User: This antibody Fv covers a surface of helix, strand and loop on an ArnR1-like winged helix-turn-helix domain-containing protein from Nitrososphaeria. What does it meet there?

Target, possibly one domain of the protein: MDKRNRFEIVADILTVLEREGAMYKTQIANKCNLDTRMLGRYIDMLLDARLITHDPDQPRAFIITDEGRRYLILYRRIKQMLSDYEFNLH

Starting Fv: VH: EVQLVESGGGLVQPGGSLRLSCAASGFFSSDIYLHWVRQAPGKGLEWVASILPKHGVTYYADSVKGRFTISADTSKNTAYLQMNSLRAEDTAVYYCAREYVESDLAGLDYWGQGTLVTVSS VL: DIQMTQSPSSLSASVGDRVTITCRASQSVSNELAWYQQKPGKAPKLLIYSASNLDSGVPSRFSGSRSGTDFTLTISSLQPEDFATYYCQQLWNVPYTFGQGTKVEIK

A model of the two together, with the target as the first chain:
Amino acid sequence: MDKRNRFEIVADILTVLEREGAMYKTQIANKCNLDTRMLGRYIDMLLDARLITHDPDQPRAFIITDEGRRYLILYRRIKQMLSDYEFNLH
Amino acid sequence: EVQLVESGGGLVQPGGSLRLSCAASGFFSSDIYLHWVRQAPGKGLEWVASILPKHGVTYYADSVKGRFTISADTSKNTAYLQMNSLRAEDTAVYYCAREYVESDLAGLDYWGQGTLVTVSS
Amino acid sequence: DIQMTQSPSSLSASVGDRVTITCRASQSVSNELAWYQQKPGKAPKLLIYSASNLDSGVPSRFSGSRSGTDFTLTISSLQPEDFATYYCQQLWNVPYTFGQGTKVEIK
């Protein structure tokens, strides 16, 4: 059972694409620990939101967009705020 | 089962136009790339164009770019190849083919029977 | 563009022979290579997908392998129905180029 929320899963997908470059659907699924059906729904959402796009030279591969990188910047800032809070509780 | 049937081939003069159709029956998905591949008489196979119908993503060989347009009508389970400014070197049997259902698997697993396009004076 | 150099262009063989066909990519295509069989007047038929995997219904005498940019199709014991032309195709980058083909003829 996947315990990540939707925003964490999106961030994982976008982080893998930012780090690795163009990647195929099953490579993304493996690196993000998602089954292929679940990943398919995220890919459709991310394409519709223009956070990813198809690679211009590799039709079966996906790449992160500038808007996807913006999502990661915002997500990481929020995550750091929560991490500082959790750290102070110990 | 999947079947692909091409139609629209024929004899045309240089500079002319034809529209090829690829009708899919059985399982059709807009999430699977469809391809046009051609074979000139006595020659090898040449990739021509690809489309992903769901998102309208298209790719073309340089030899046909600007002259050919691939499109799809998902409500009719049909892809099209509009061929304009035809040249003698476009003479070939034109096949439509489908990519594997799994997008990462490299192979065209179903092919139509082909339709002959002859460009001659 | 990625060039696919297929060798040999033709070969003659007898039923029962081991046949090896090679396809070399001009640059890395990962495992994104397919092998097809084509008989005269017919559409190509997929044999091997993703370099080494048999398509459904393809006899086990067919196999594919990769070493770097070199890809090999092997028929372990040639049968009468295997006399055909064989093509490789890379599916890594557009244009999705094919090798020039290998015609396997009866001796």

Expert: It surrounds the target loop from Asp55 to Arg60 and the strand residue His54. It also reaches Tyr24 to Thr26 and a helical patch of Asp44, Leu47 and Asp48. Numbering is sequential along each chain; antibody residues are marked heavy or light, and the rest are the target's. All structures and binding effects here are predictions, not experimental observations.

User: What happens with heavy Val57 to His plus heavy Glu99 to Gln?

Expert: Computed binding goes down sharply. In the starting design, heavy Val57 in CDR-H2 rests against His54, and heavy Glu99 in CDR-H3 forms a salt bridge with Arg60. Glutamine cannot supply that charge, but the new complex cannot be modelled reliably, and neither mutation can be singled out.

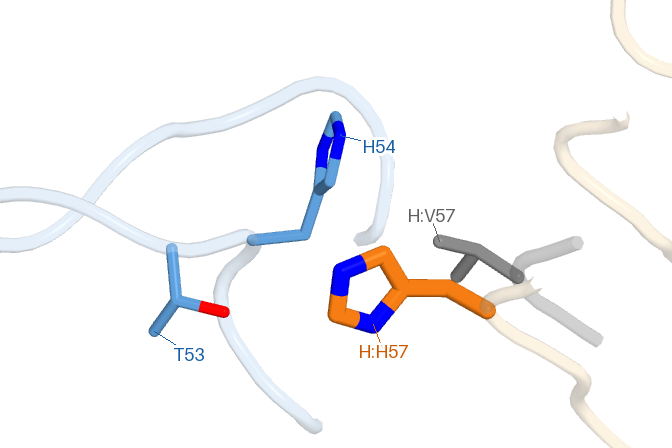
Heavy Val57 to His near Thr53 and His54, with the old side chain gray, the new one orange and target residues blue. In every panel, a dashed line is a polar contact in that particular model; the text goes by what most predictions agree on, which may be fewer bonds.

User: And light Asn93 to Arg?

Expert: Predicted binding is improved. This CDR-L3 asparagine only grazes Asp57 and Gln58, whereas arginine forms a salt bridge with Asp57 and lies against Gln58. The larger side chain probably helps by making fuller contact with the loop. This design becomes the parent sequence, on which further mutations are made and against which they are compared.

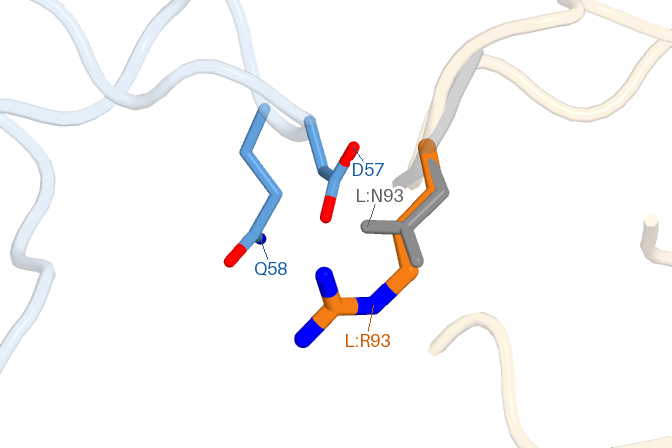
Light Asn93 to Arg beside Asp57 and Gln58.

User: How about heavy Asp31 to Ser with heavy Ser103 to Gly?

Expert: The predicted effect is negative. In the parent sequence, heavy Asp31 in CDR-H1 pairs with Lys25, despite sitting near the like-charged Asp44; serine merely brushes Lys25. Heavy Ser103 in CDR-H3 skims Thr26 and Arg60, and glycine skims only Thr26. The lost charge pair, a looser loop or both could be responsible.

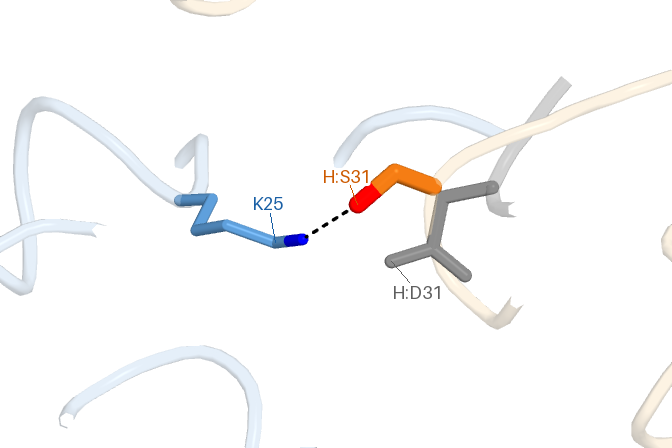
Heavy Asp31 to Ser next to Lys25.

User: What does light Trp92 to Arg do?

Expert: Predicted binding is essentially unchanged. The CDR-L3 tryptophan lies against Tyr24 and Gln58, while arginine has only faint contact with them and Asp57. Light Arg93 trades its salt bridge for a hydrogen bond to Gln58, heavy Val101 leaves Arg60, and light Glu32 gains a hydrogen bond to Tyr24. These shifts may offset one another. The parent sequence keeps tryptophan.

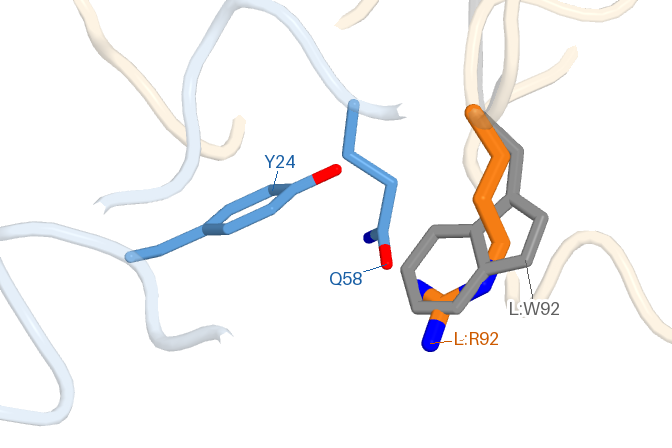
Light Trp92 to Arg near Tyr24 and Gln58.

User: What about heavy Tyr33 to Glu together with heavy Tyr59 to Phe?

Expert: The pair is computed to be strongly unfavorable, and its placement on the target is uncertain. Heavy Tyr33 in CDR-H1 covers Pro59 and hydrogen bonds to its backbone. Heavy Tyr59 in CDR-H2 contacts Pro56 and Pro59 and hydrogen bonds to the Asp55 backbone. Putting a charge against proline could be costly, as could removing the heavy Tyr59 hydroxyl.

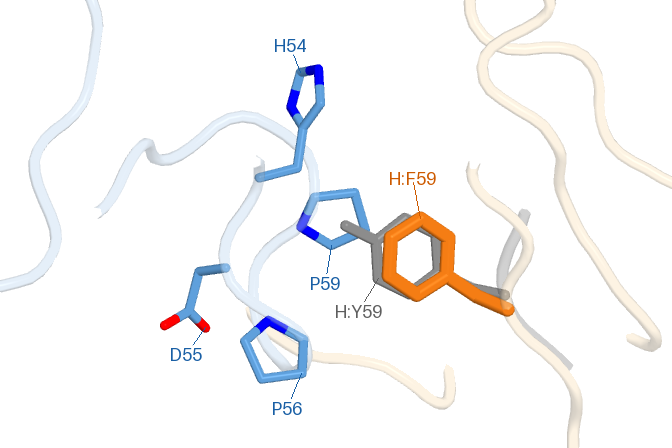
Heavy Tyr59 to Phe among His54, Asp55, Pro56 and Pro59.

User: And light Tyr96 to Val?

Expert: Predicted binding is greatly reduced. This CDR-L3 tyrosine sits against Pro59, and with valine no dependable complex emerges. Aromatic rings make good partners for proline, and a smaller aliphatic side chain probably cannot provide the same surface.

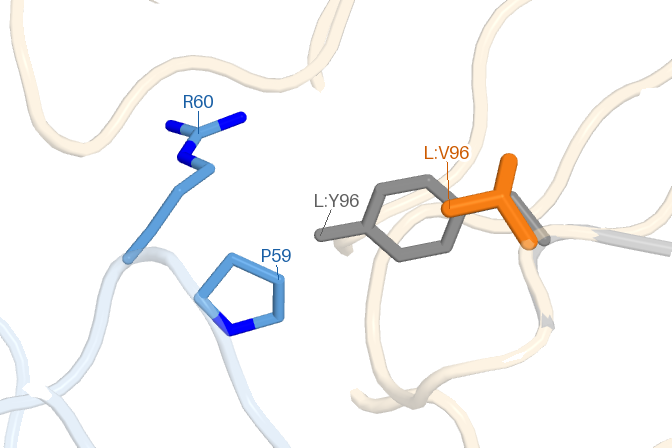
Light Tyr96 to Val by Pro59 and Arg60.

User: How does light Glu32 to Trp fare?

Expert: It has a large negative predicted effect. The CDR-L1 glutamate lies against Tyr24 and forms a salt bridge with Arg60. Tryptophan contacts both but has no charge, and light Arg93 also exchanges its Asp57 salt bridge for a hydrogen bond to Gln58. The likely lesson is that bulk cannot replace an acid beside Arg60.

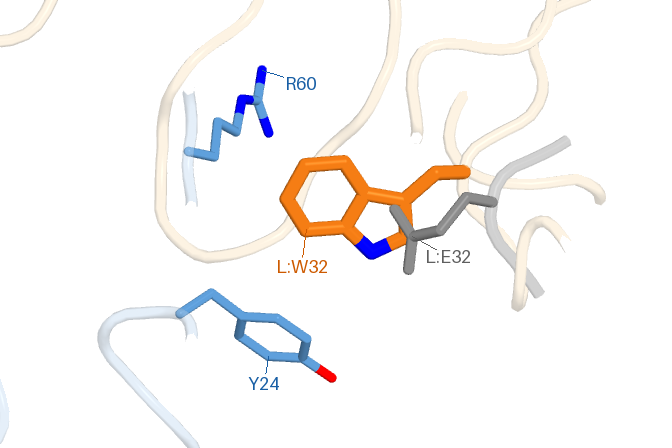
Light Glu32 to Trp with Tyr24 and Arg60.

User: What comes of heavy Val57 to Glu plus light Tyr96 to Ile?

Expert: Computed binding drops steeply, leaving no trustworthy arrangement to inspect. A charged side chain replaces the valine against His54, and Pro59 again loses the light Tyr96 ring. Losing that ring might suffice, so this says little about heavy position 57 itself.

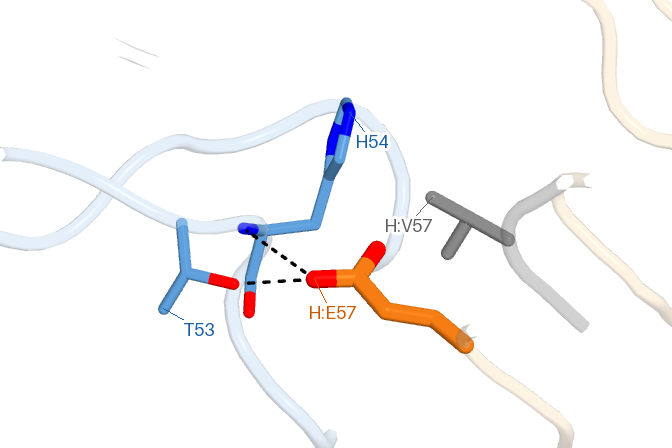
Heavy Val57 to Glu near Thr53 and His54.

User: And heavy Glu99 to Phe with light Val94 to Lys?

Expert: These mutations are computed to be highly unfavorable. Phenylalanine cannot keep heavy Glu99's salt bridge with Arg60. Light Val94 in CDR-L3 nestles against Asp57 and Pro59, with a backbone-to-backbone hydrogen bond to Asp57, and a long, charged lysine may fit poorly there. The new contacts cannot be predicted with confidence, and either mutation could be the cause.

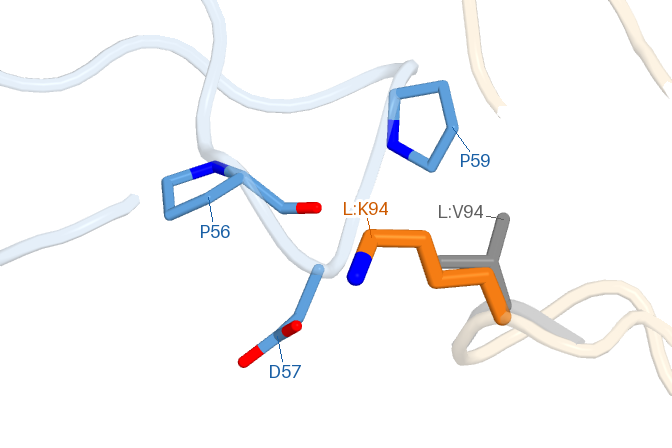
Light Val94 to Lys, laid onto the earlier design's pose, with Pro56, Asp57 and Pro59.

User: What is the effect of heavy Ala106 to Gly?

Expert: Predicted binding is reduced. Both residues make only marginal contact with Arg60, so the contacts do not explain it. Glycine may make CDR-H3 more flexible.

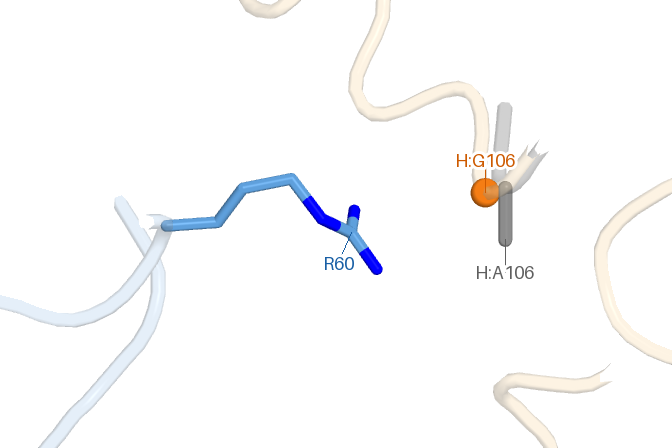
Heavy Ala106 to Gly near Arg60.

User: How about light Arg93 to Tyr?

Expert: Computed binding stays about level. Tyrosine gives up the salt bridge but lies against both Asp57 and Gln58, suggesting that covering the loop matters more here than charge. Elsewhere, heavy Tyr33 gains contact with Arg60 as heavy Val101 loses it, light Glu32 hydrogen bonds to Tyr24, and heavy Asp31 loses its pairing with Lys25. Arginine stays in the parent sequence.

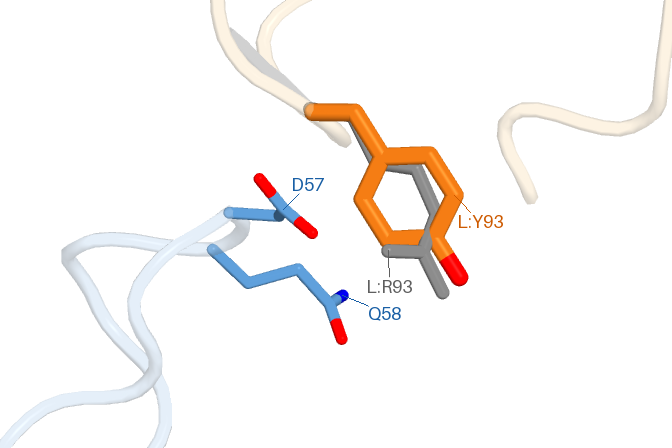
Light Arg93 to Tyr beside Asp57 and Gln58.

User: And light Val94 to Asp?

Expert: The predicted effect is strongly negative, with no reliable model of the complex. Where valine fits against Asp57 and Pro59, aspartate would put an acid beside another acid and a nonpolar ring. Together with the lysine design, this hints that the site prefers a compact, uncharged residue.

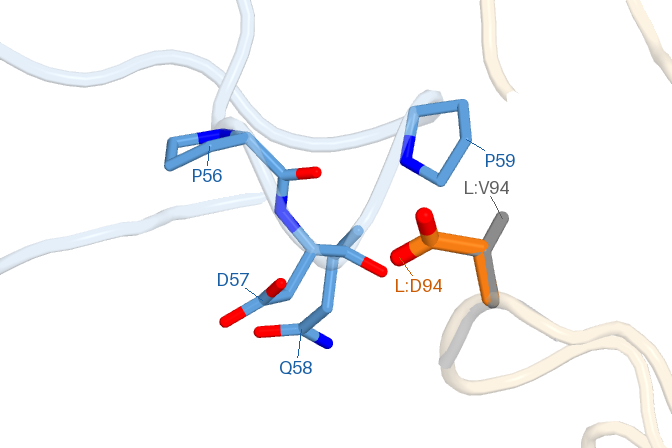
Light Val94 to Asp, laid onto the earlier design's pose, with the loop from Pro56 to Pro59.

User: What happens with heavy Tyr33 to Phe and heavy His55 to Arg?

Expert: Computed binding goes up. Phenylalanine loses the hydrogen bond to the Pro59 backbone but still covers that proline and also contacts Arg60. In CDR-H2, heavy His55 just leans on Leu47. Arginine keeps that contact and adds salt bridges with Asp44 and Asp48, plus a hydrogen bond to the Asp44 backbone. A long, positive side chain plausibly suits this acidic helix, though neither mutation appears alone. Both join light Arg93 in the parent sequence.

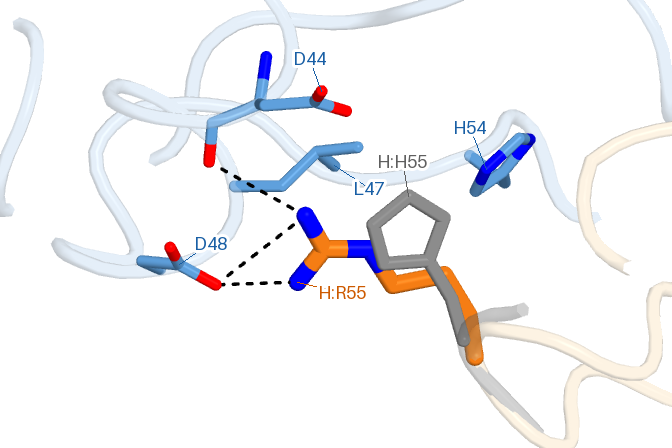
Heavy His55 to Arg with Asp44, Leu47, Asp48 and His54.

User: What about heavy Lys54 to His plus light Tyr96 to Leu?

Expert: Predicted binding is much reduced. Heavy Lys54 in CDR-H2 forms a salt bridge with Asp44, and light Tyr96 meets Pro59, but neither replacement holds a consistent contact with the target. Heavy Leu52 now touches His54 and light Arg93 lies against Asp57, which apparently does not compensate. The two losses cannot be weighed separately.

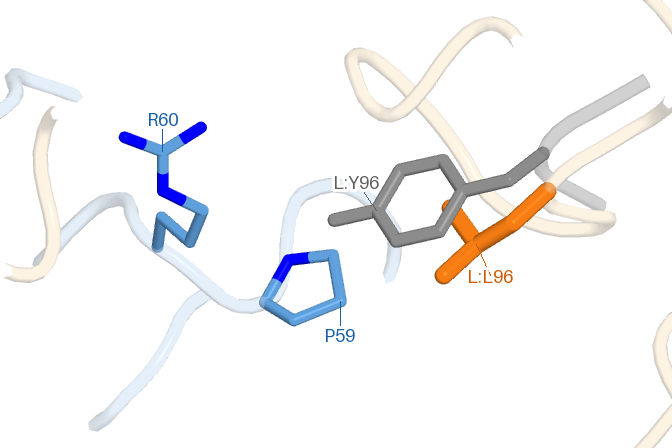
Light Tyr96 to Leu by Pro59 and Arg60.

User: And heavy Arg55 to Tyr with light Tyr96 to Ile?

Expert: Computed binding falls a long way, and how the antibody would sit is unclear. Tyrosine cannot reproduce heavy Arg55's salt bridges with Asp44 and Asp48, while isoleucine removes an aromatic partner of Pro59. Every design lacking light Tyr96 fares poorly, so the drop cannot be pinned on heavy position 55.

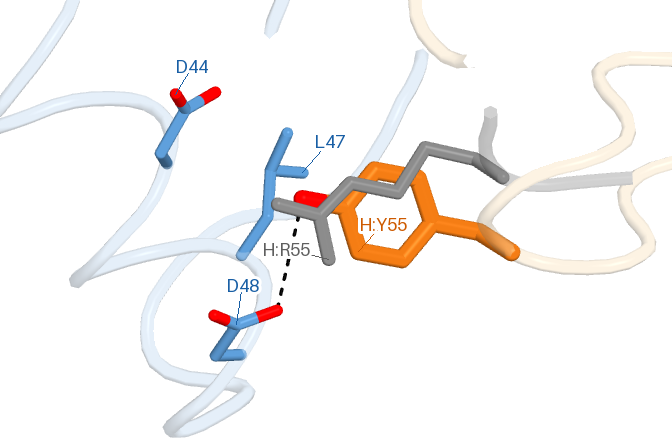
Heavy Arg55 to Tyr facing Asp44, Leu47 and Asp48.

User: Which design is best overall?

Expert: The one carrying light Asn93 to Arg, heavy Tyr33 to Phe and heavy His55 to Arg. Its predicted binding is greatly improved over the start, with moderate confidence in the modelled interface.

Final Fv: VH: EVQLVESGGGLVQPGGSLRLSCAASGFFSSDIFLHWVRQAPGKGLEWVASILPKRGVTYYADSVKGRFTISADTSKNTAYLQMNSLRAEDTAVYYCAREYVESDLAGLDYWGQGTLVTVSS VL: DIQMTQSPSSLSASVGDRVTITCRASQSVSNELAWYQQKPGKAPKLLIYSASNLDSGVPSRFSGSRSGTDFTLTISSLQPEDFATYYCQQLWRVPYTFGQGTKVEIK

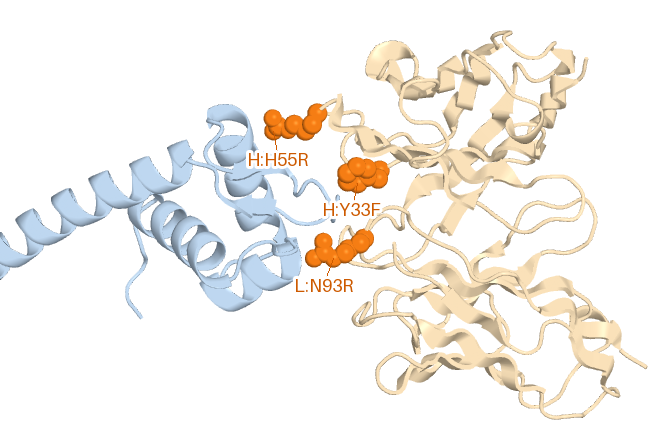
The whole final complex, with the target pale blue, the binder pale orange and side chains that differ from the start as orange spheres.

User: So what does this target want from a binder?

Expert: The predictions favor enclosing Pro59 with aromatic rings at heavy 33, heavy 59 and light 96, and a compact nonpolar residue at light 94. They favor an acid at light 32 beside Arg60, which also receives backbone hydrogen bonds from heavy Asp104, heavy Leu105 and light Leu91. Heavy Asp104 additionally hydrogen bonds to Thr26, though no design varies it.

Along Asp57 and Gln58, a large residue at light 93, arginine or tyrosine, is favored, and light 92 accepts tryptophan or arginine. The acidic helix appears to suit positive side chains at heavy 54 and 55, but that evidence comes only from paired mutations, as does the case for heavy Asp31, Tyr59, Val57 and Glu99.

The clearest things to avoid, according to the predictions, are a smaller aliphatic residue at light 96, an acid at light 94, tryptophan in place of light Glu32 and glycine at heavy 106.